Biochemist: An arginine stands out on a helix of our target, a DUF4031 domain-containing protein, where a nanobody is modelled to meet it.

The target sequence is: MTVYIDPPTWPGHGRMWSHLVSDVSFEELHAFAARIGCPPRAFERDHYDVPEAHYADAVRAGAKEVGSKEIVRRITAAGLRRPKGRPAPSLPASTAPSASV

The starting nanobody is: QVQLAETGGGLVQPGGARTLSCAASESNVEWLAAGWYRQAPGKPRELVAEIFLSGYTRYGDSLKGRFTISRDNAANTVNLQMNNLAPEDTALYYCNAYIQYNGVYGDYWGQGTQVTVSS

In silico complex, binder last:
């Protein structure tokens, strides 16, 4: 299992959010996200923002629950971390909190 | 290979309480996700409650906060406490779990336990 998700404890736009990552590749992450119905626009540099309503789908599709610090540690060790520092994106209601994975 | 067994069903009066319990046939299972679903005659099966390895829980919209799911690691069970039961809670209650056992991942269903709230 190479896809990880943290519990949906990140507030934004009246809902709670998780971060979904891969410690193998962005290709794996995109394929997994598509399988659980995440839209491509939910991808933010190195992770997908997953709303609470889809958390169960992610876990049952094989994402391993880990803490948020473990998310960052795993993608950093894999060379996949893309720290924020870019101009702010447009922020629709479904955008996850600005905290980076 | 892993089998789930529900206990705790039966007849109960309106306003009463029940605890349902779900046990795995194997010891040393890892409950990645486990939950309770119910199906009343002529209705689709619906989520009652689910608990994840992290301890995160979710509940079905129709329950009005009367039900509580928990995991008992010492007993190796996933339990549903049901309070203030009403006739509309009458249903067959199923345990469902996504389990890892000895590196093997599987999604399992119990055979169900009937809860009947008397009129």
């Amino acid at each position: 299992m190479t896809v990880y998700i943290d519990p949906p404890t990140w507030p934004g736009h009246g809902r709670m959010w998780s971060h979904l990552v891969s410690d193998v590749s962005f290709e794996e992450l995109h394929a997994f996200a598509a399988r659980i119905g995440c839209p491509p626009r939910a991808f933010e540099r190195d992770h997908y923002d997953v709303p609470e309503a889809h958390y169960a789908d992610a876990v049952r599709a094989g994402a391993k629950e880990v803490g948020s610090k473990e998310i960052v540690r795993r993608i950093t060790a894999a060379g996949l971390r893309r720290p924020k520092g870019r101009p702010a994106p447009s922020l629709p209601a479904s955008t996850a909190p600005s905290a980076s994975v | 290979q892993v089998q789930l067994a529900e206990t705790g069903g039966g007849l109960v009066q309106p306003g009463g309480a029940r605890t349902l319990s779900c046990a795995a046939s194997e010891s040393n299972v890892e409950w990645l996700a486990a939950g309770w679903y119910r199906q009343a005659p002529g209705k689709p099966r619906e989520l009652v409650a689910e608990i994840f390895l992290s301890g995160y829980t979710r509940y079905g919209d129709s329950l009005k906060g009367r039900f509580t799911i928990s995991r008992d690691n010492a007993a190796n069970t996933v339990n549903l406490q049901m309070n203030n039961l009403a006739p509309e809670d009458t249903a067959l209650y199923y345990c469902n779990a996504y389990i890892q056992y000895n590196g093997v991942y599987g999604d399992y269903w119990g055979q169900g336990t009937q809860v009947t709230v008397s009129s």

What surrounds that arginine?

Structural biologist: Every structure and effect on binding we discuss is inferred by computation, not observed. Numbering each chain sequentially, without an antibody scheme, the arginine is target R60. It forms salt bridges with binder E50 and D107, hydrogen-bonds to N96 and lies against Y98. Nearby, the binder's CDR2 covers target P8, E52, Y55, A56, V59 and E65.

Biochemist: Binder L53, in CDR2, makes a backbone hydrogen bond to E65 on a target strand. What does L53M do?

Structural biologist: It scores far below the starting design, which stays the running best. No reliable binding pose emerges. A backbone bond needs no particular side chain, so leucine's branched shape may be what matters.

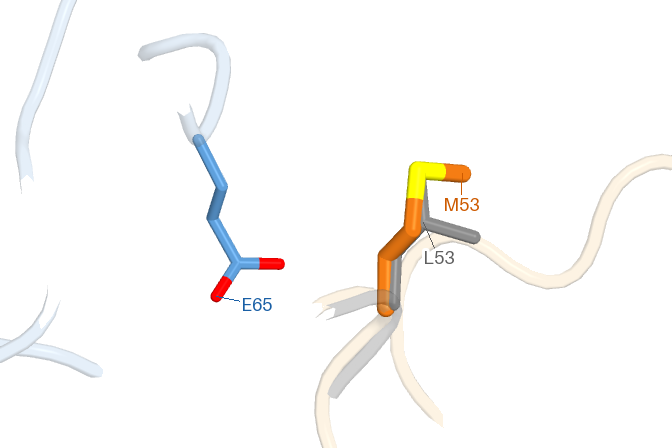
L53M overlaid on the earlier design's pose near target E65, with the old side chain gray, the new one orange and target residues blue. The close-ups each come from a single predicted structure, whose polar contacts are dashed; the description keeps to bonds found in a majority of the models.

Biochemist: In CDR1, binder L32 only grazes target V59 and E65. How does L32A fare?

Structural biologist: It is a better predicted binder and becomes the running best. Alanine grazes the same residues, but binder S54 gains a hydrogen bond to target Y55 and keeps only its backbone bond to E65. Perhaps the smaller residue lets CDR2 settle differently.

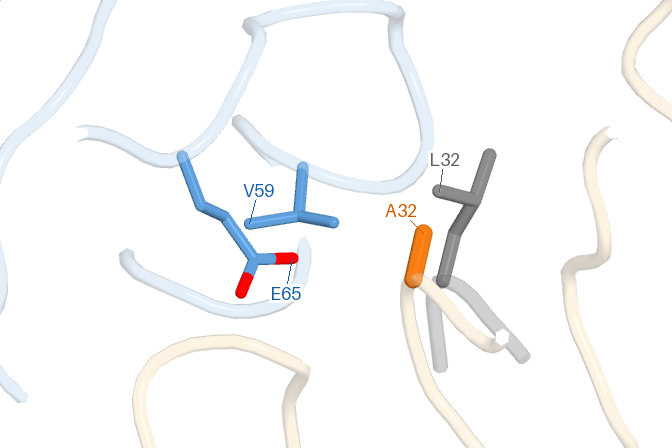
L32A beside target V59 and E65.

Biochemist: So S54 in CDR2 now hydrogen-bonds to target Y55 and E65. What about S54L?

Structural biologist: That variant outperforms the running best by a wide margin in silico and replaces it, so L32A and S54L both carry forward. Those hydrogen bonds go, but leucine nestles against target P7, E65 and V66, and binder L53 now leans on E65 too. Proline, valine and the carbon stem of glutamate offer a greasy surface, and covering it is probably worth more than serine's polar contacts.

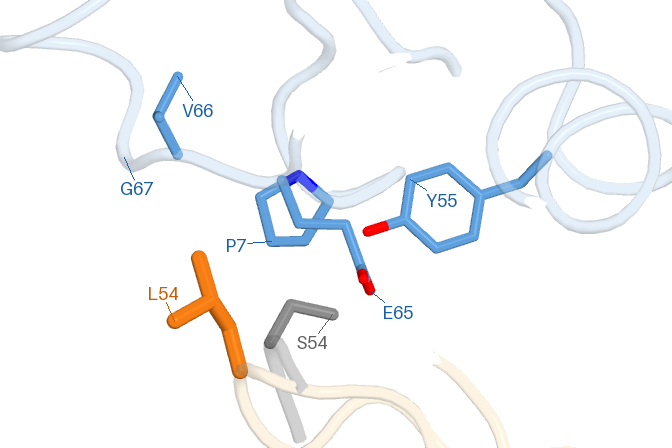
S54L with target P7, Y55, E65 and V66.

Biochemist: Binder Y98, in CDR3, rests against target V59 and R60. What happens with Y98I?

Structural biologist: It scores below the running best, so tyrosine stays. Isoleucine still meets R60 but loses V59, suggesting that the broad ring spans this stretch of helix better than a short, branched chain.

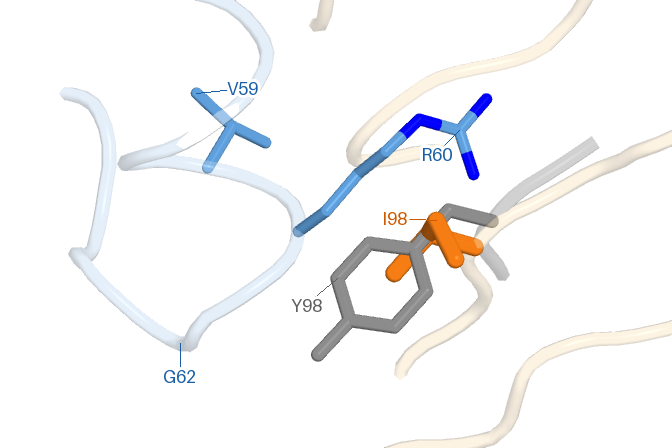
Y98I with target V59, R60 and G62.

Biochemist: Back in CDR2, Y56 lies against target P8, E52 and Y55 and hydrogen-bonds to E52. And Y56F?

Structural biologist: It is a far poorer predicted binder and is dropped. The nanobody cannot be placed with confidence. Since phenylalanine lacks only the hydroxyl, the bond to E52 is likely important.

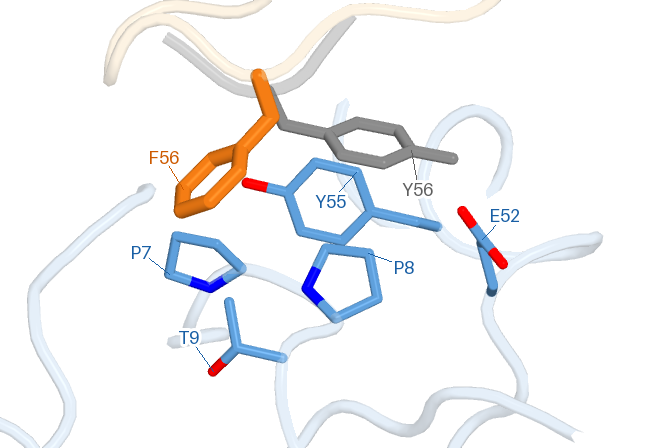
Y56F superimposed on the earlier pose, near target P8, E52 and Y55.

Biochemist: Binder N96, in CDR3, hydrogen-bonds to target R60. How does N96H compare?

Structural biologist: It is inferior by the score, and the running best stands. Histidine hardly reaches R60, which also loses its contact with binder Y98 and its salt bridge with D107, while the binder's positive R58 comes close. Target E65 trades packing with binder L54 for F52. The bulkier ring seems to disturb the whole arrangement around the arginine.

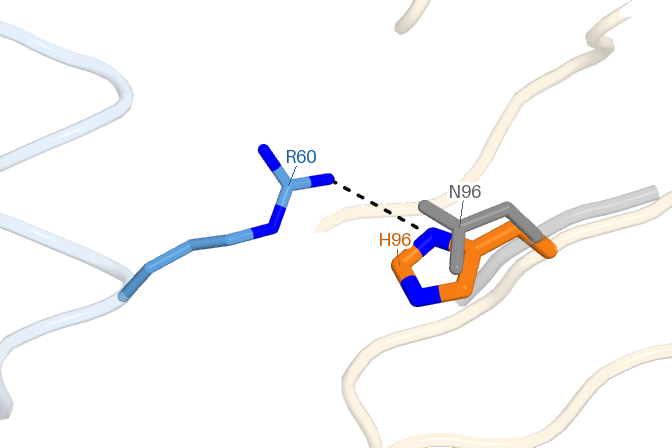
N96H beside target R60.

Biochemist: Binder A33, in CDR1, just brushes target R60. What comes of A33L?

Structural biologist: It scores about level with the running best, so alanine is retained. Leucine sits against target A56 and R60, and binder Y56 picks up target T9. However, binder E50 loses its salt bridge to R60, and L54 its packing against target E65. The gains and losses plausibly cancel.

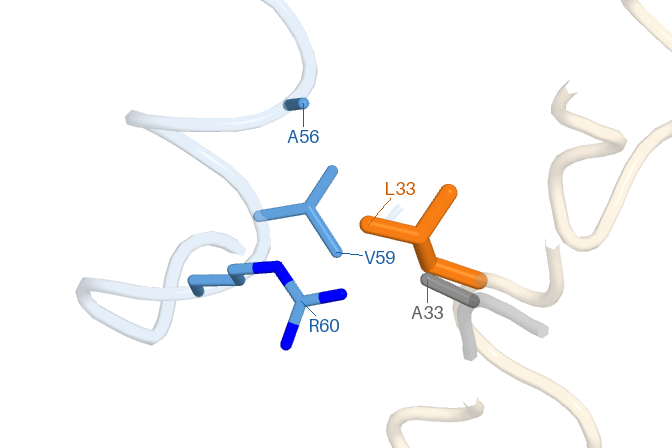
A33L with target A56, V59 and R60.

Biochemist: What if binder Y56, with its contacts to target P8, E52 and Y55, takes the mutation Y56R?

Structural biologist: The variant falls far below the running best and is set aside, with no dependable pose. Arginine could in principle pair with E52, but it probably cannot reproduce the ring's fit against P8 and Y55.

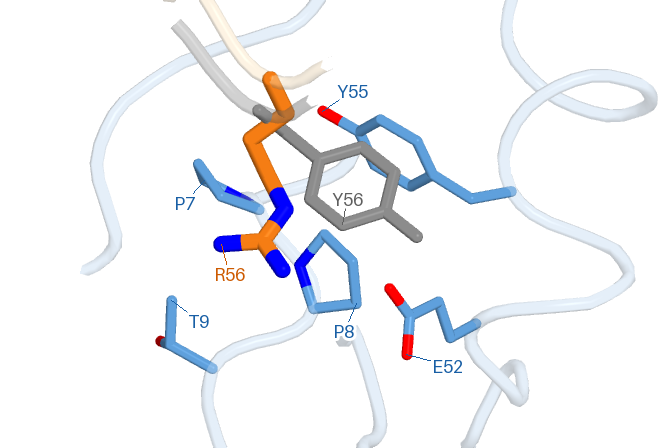
Y56R with target P8, E52 and Y55.

Biochemist: Binder F52, in CDR2, lies across Y55, A56 and V59 on the target helix. What does F52K give?

Structural biologist: A much poorer predicted binder, so F52 remains. The variant's placement is uncertain. That helical face is largely nonpolar, and burying lysine's charge there would presumably be costly.

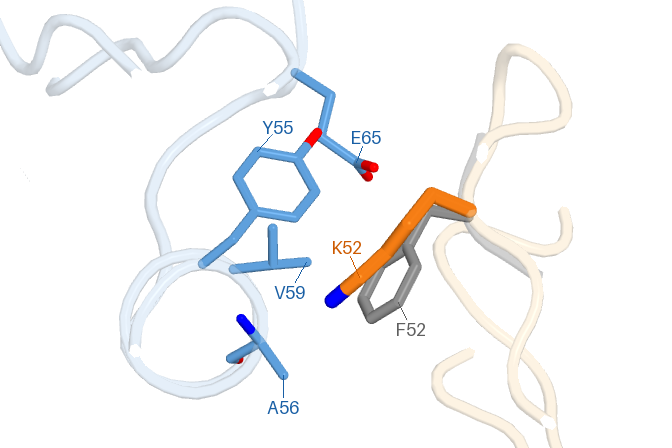
F52K overlaid on the earlier pose, by target Y55, A56 and V59.

Biochemist: In the running best, binder L53 both leans on target E65 and bonds to it through the backbone. How about L53N?

Structural biologist: It underperforms in silico and is not kept. Asparagine preserves the backbone hydrogen bond but loses the packing. As with methionine, the result suggests that leucine's shape contributes something beyond the backbone.

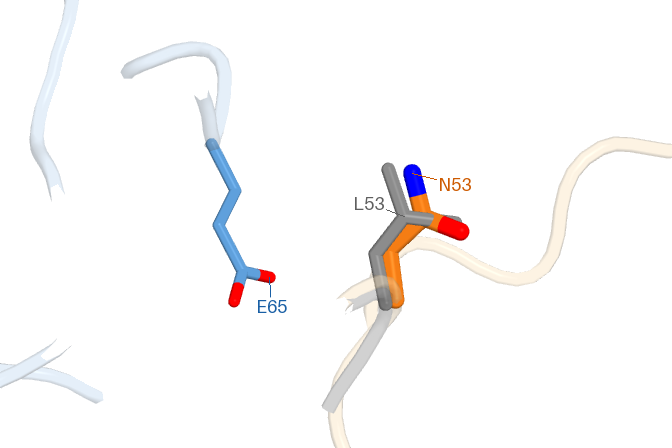
L53N beside target E65.

Biochemist: Returning to binder A33 and its glancing contact with target R60, what does A33T do?

Structural biologist: It is far inferior by the score, leaving the running best unchanged. No convincing pose is found, and the contacts do not explain why threonine fares so differently from the larger leucine.

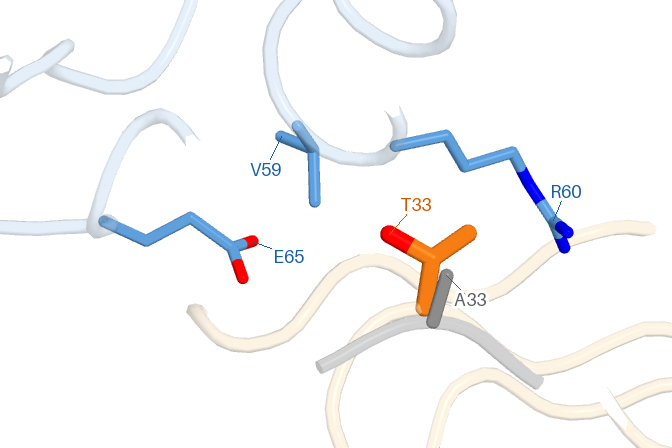
A33T superimposed on the earlier pose, near target V59, R60 and E65.

Biochemist: Binder L54 covers target P7, E65 and V66. Where does L54R land?

Structural biologist: Far below the running best, so leucine stays. There is no trustworthy pose, even though E65 offers an opposite charge. Taken with the serine comparison, this points to a preference for nonpolar packing here.

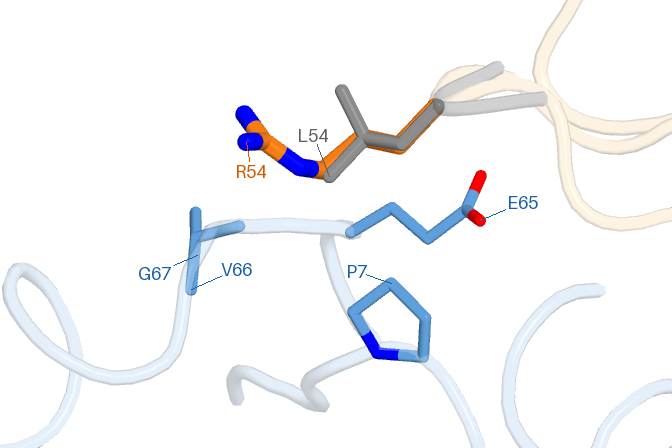
L54R with target P7, E65, V66 and G67.

Biochemist: And F52Q, where the binder's ring meets target Y55, A56 and V59?

Structural biologist: It underperforms heavily in silico and is discarded. Its position on the target is unresolved. Glutamine is neutral, so lysine's charge is unlikely to be the whole story; both mutations remove a flat, hydrophobic surface that appears to suit the helix.

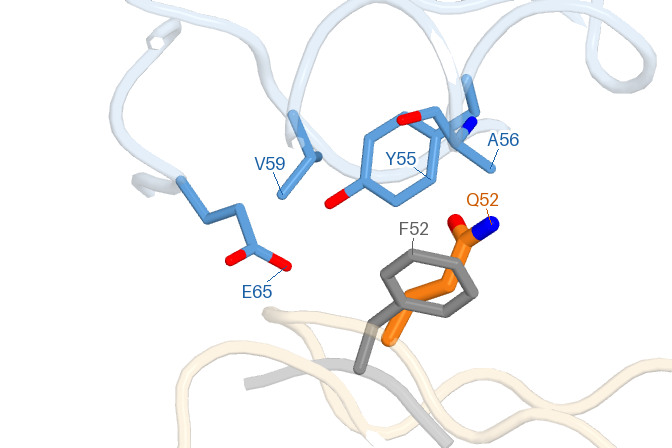
F52Q laid over the earlier pose, by target Y55, A56 and V59.

Biochemist: Binder D107, in CDR3, forms a salt bridge with target R60. What is the effect of D107S?

Structural biologist: The variant is a far poorer predicted binder, and aspartate is retained. No clear pose comes out. Serine is shorter and uncharged, so losing the charge pairing with R60 is the likely cause.

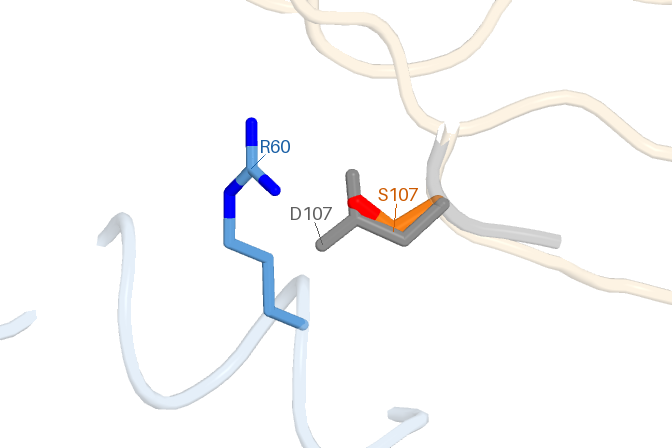
D107S overlaid on the earlier pose, beside target R60.

Biochemist: How does Y56L fare, at the binder tyrosine that touches target P8 and Y55 and bonds to E52?

Structural biologist: It scores far below the running best and is not adopted. It too lacks a credible pose. Alongside phenylalanine and arginine, leucine suggests that this position needs the ring and the hydroxyl together.

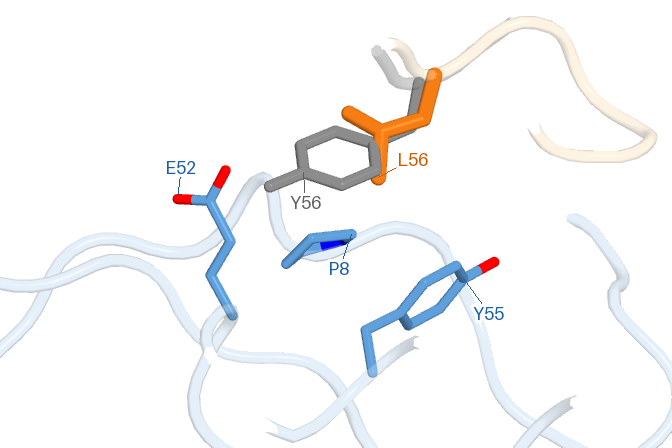
Y56L with target P8, E52 and Y55.

Biochemist: What about A33Y, at the binder alanine that skims target R60?

Structural biologist: It is much inferior by the score, so alanine stays. Tyrosine presses against R60, binder L54 gains a backbone hydrogen bond to target E65, and binder R58 meets target E52, but the salt bridge from binder E50 to R60 disappears. A33L loses that bridge too and scores level, so its loss alone cannot explain the drop. The large ring may crowd the arginine.

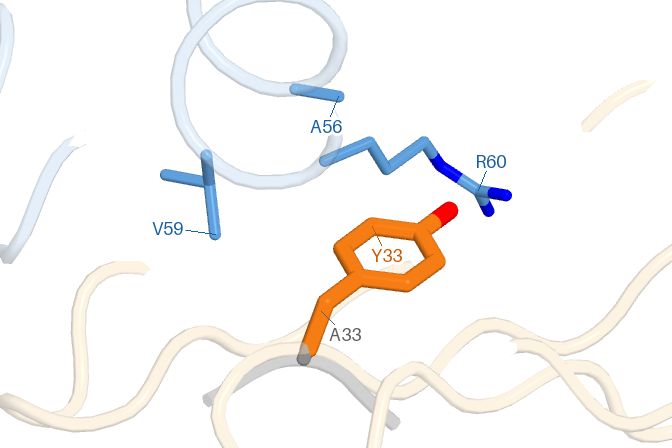
A33Y with target A56, V59 and R60.

Biochemist: Which design is best overall?

Structural biologist: The one carrying L32A and S54L. It scores far above the start, and its interface is predicted with moderate confidence.

Its sequence is: QVQLAETGGGLVQPGGARTLSCAASESNVEWAAAGWYRQAPGKPRELVAEIFLLGYTRYGDSLKGRFTISRDNAANTVNLQMNNLAPEDTALYYCNAYIQYNGVYGDYWGQGTQVTVSS

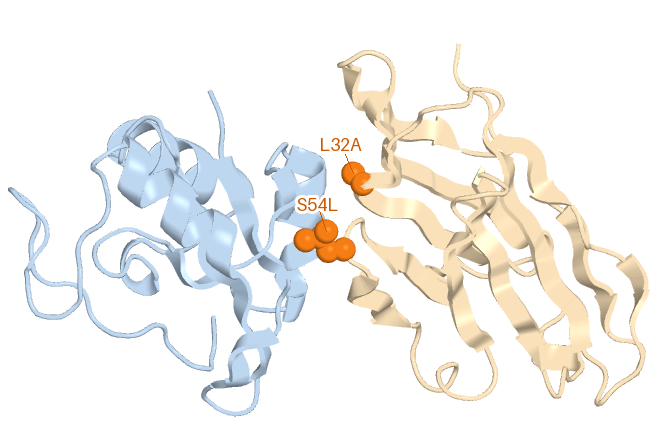
The whole final complex, with the target pale blue, the binder pale orange and the side chains changed by L32A and S54L as orange spheres.

Biochemist: So what does this target want from a binder?

Structural biologist: The predictions favor a largely hydrophobic CDR2: F52 across the target helix, L53 against target E65, and L54 over target P7, E65 and V66. Binder Y56 supplies both a ring and a hydrogen bond to target E52. Around target R60, they favor acidic D107, the compact amide of N96 and the broad ring of Y98. Binder E50 also pairs with R60, though no mutation tests it directly.

In CDR1, alanine is preferred to leucine at 32, while 33 accepts alanine or leucine. The predictions argue against threonine or tyrosine at 33, polar or charged side chains at 52 through 54, and removing the charge at 107. They also disfavor even conservative-looking mutations such as L53M and Y56F.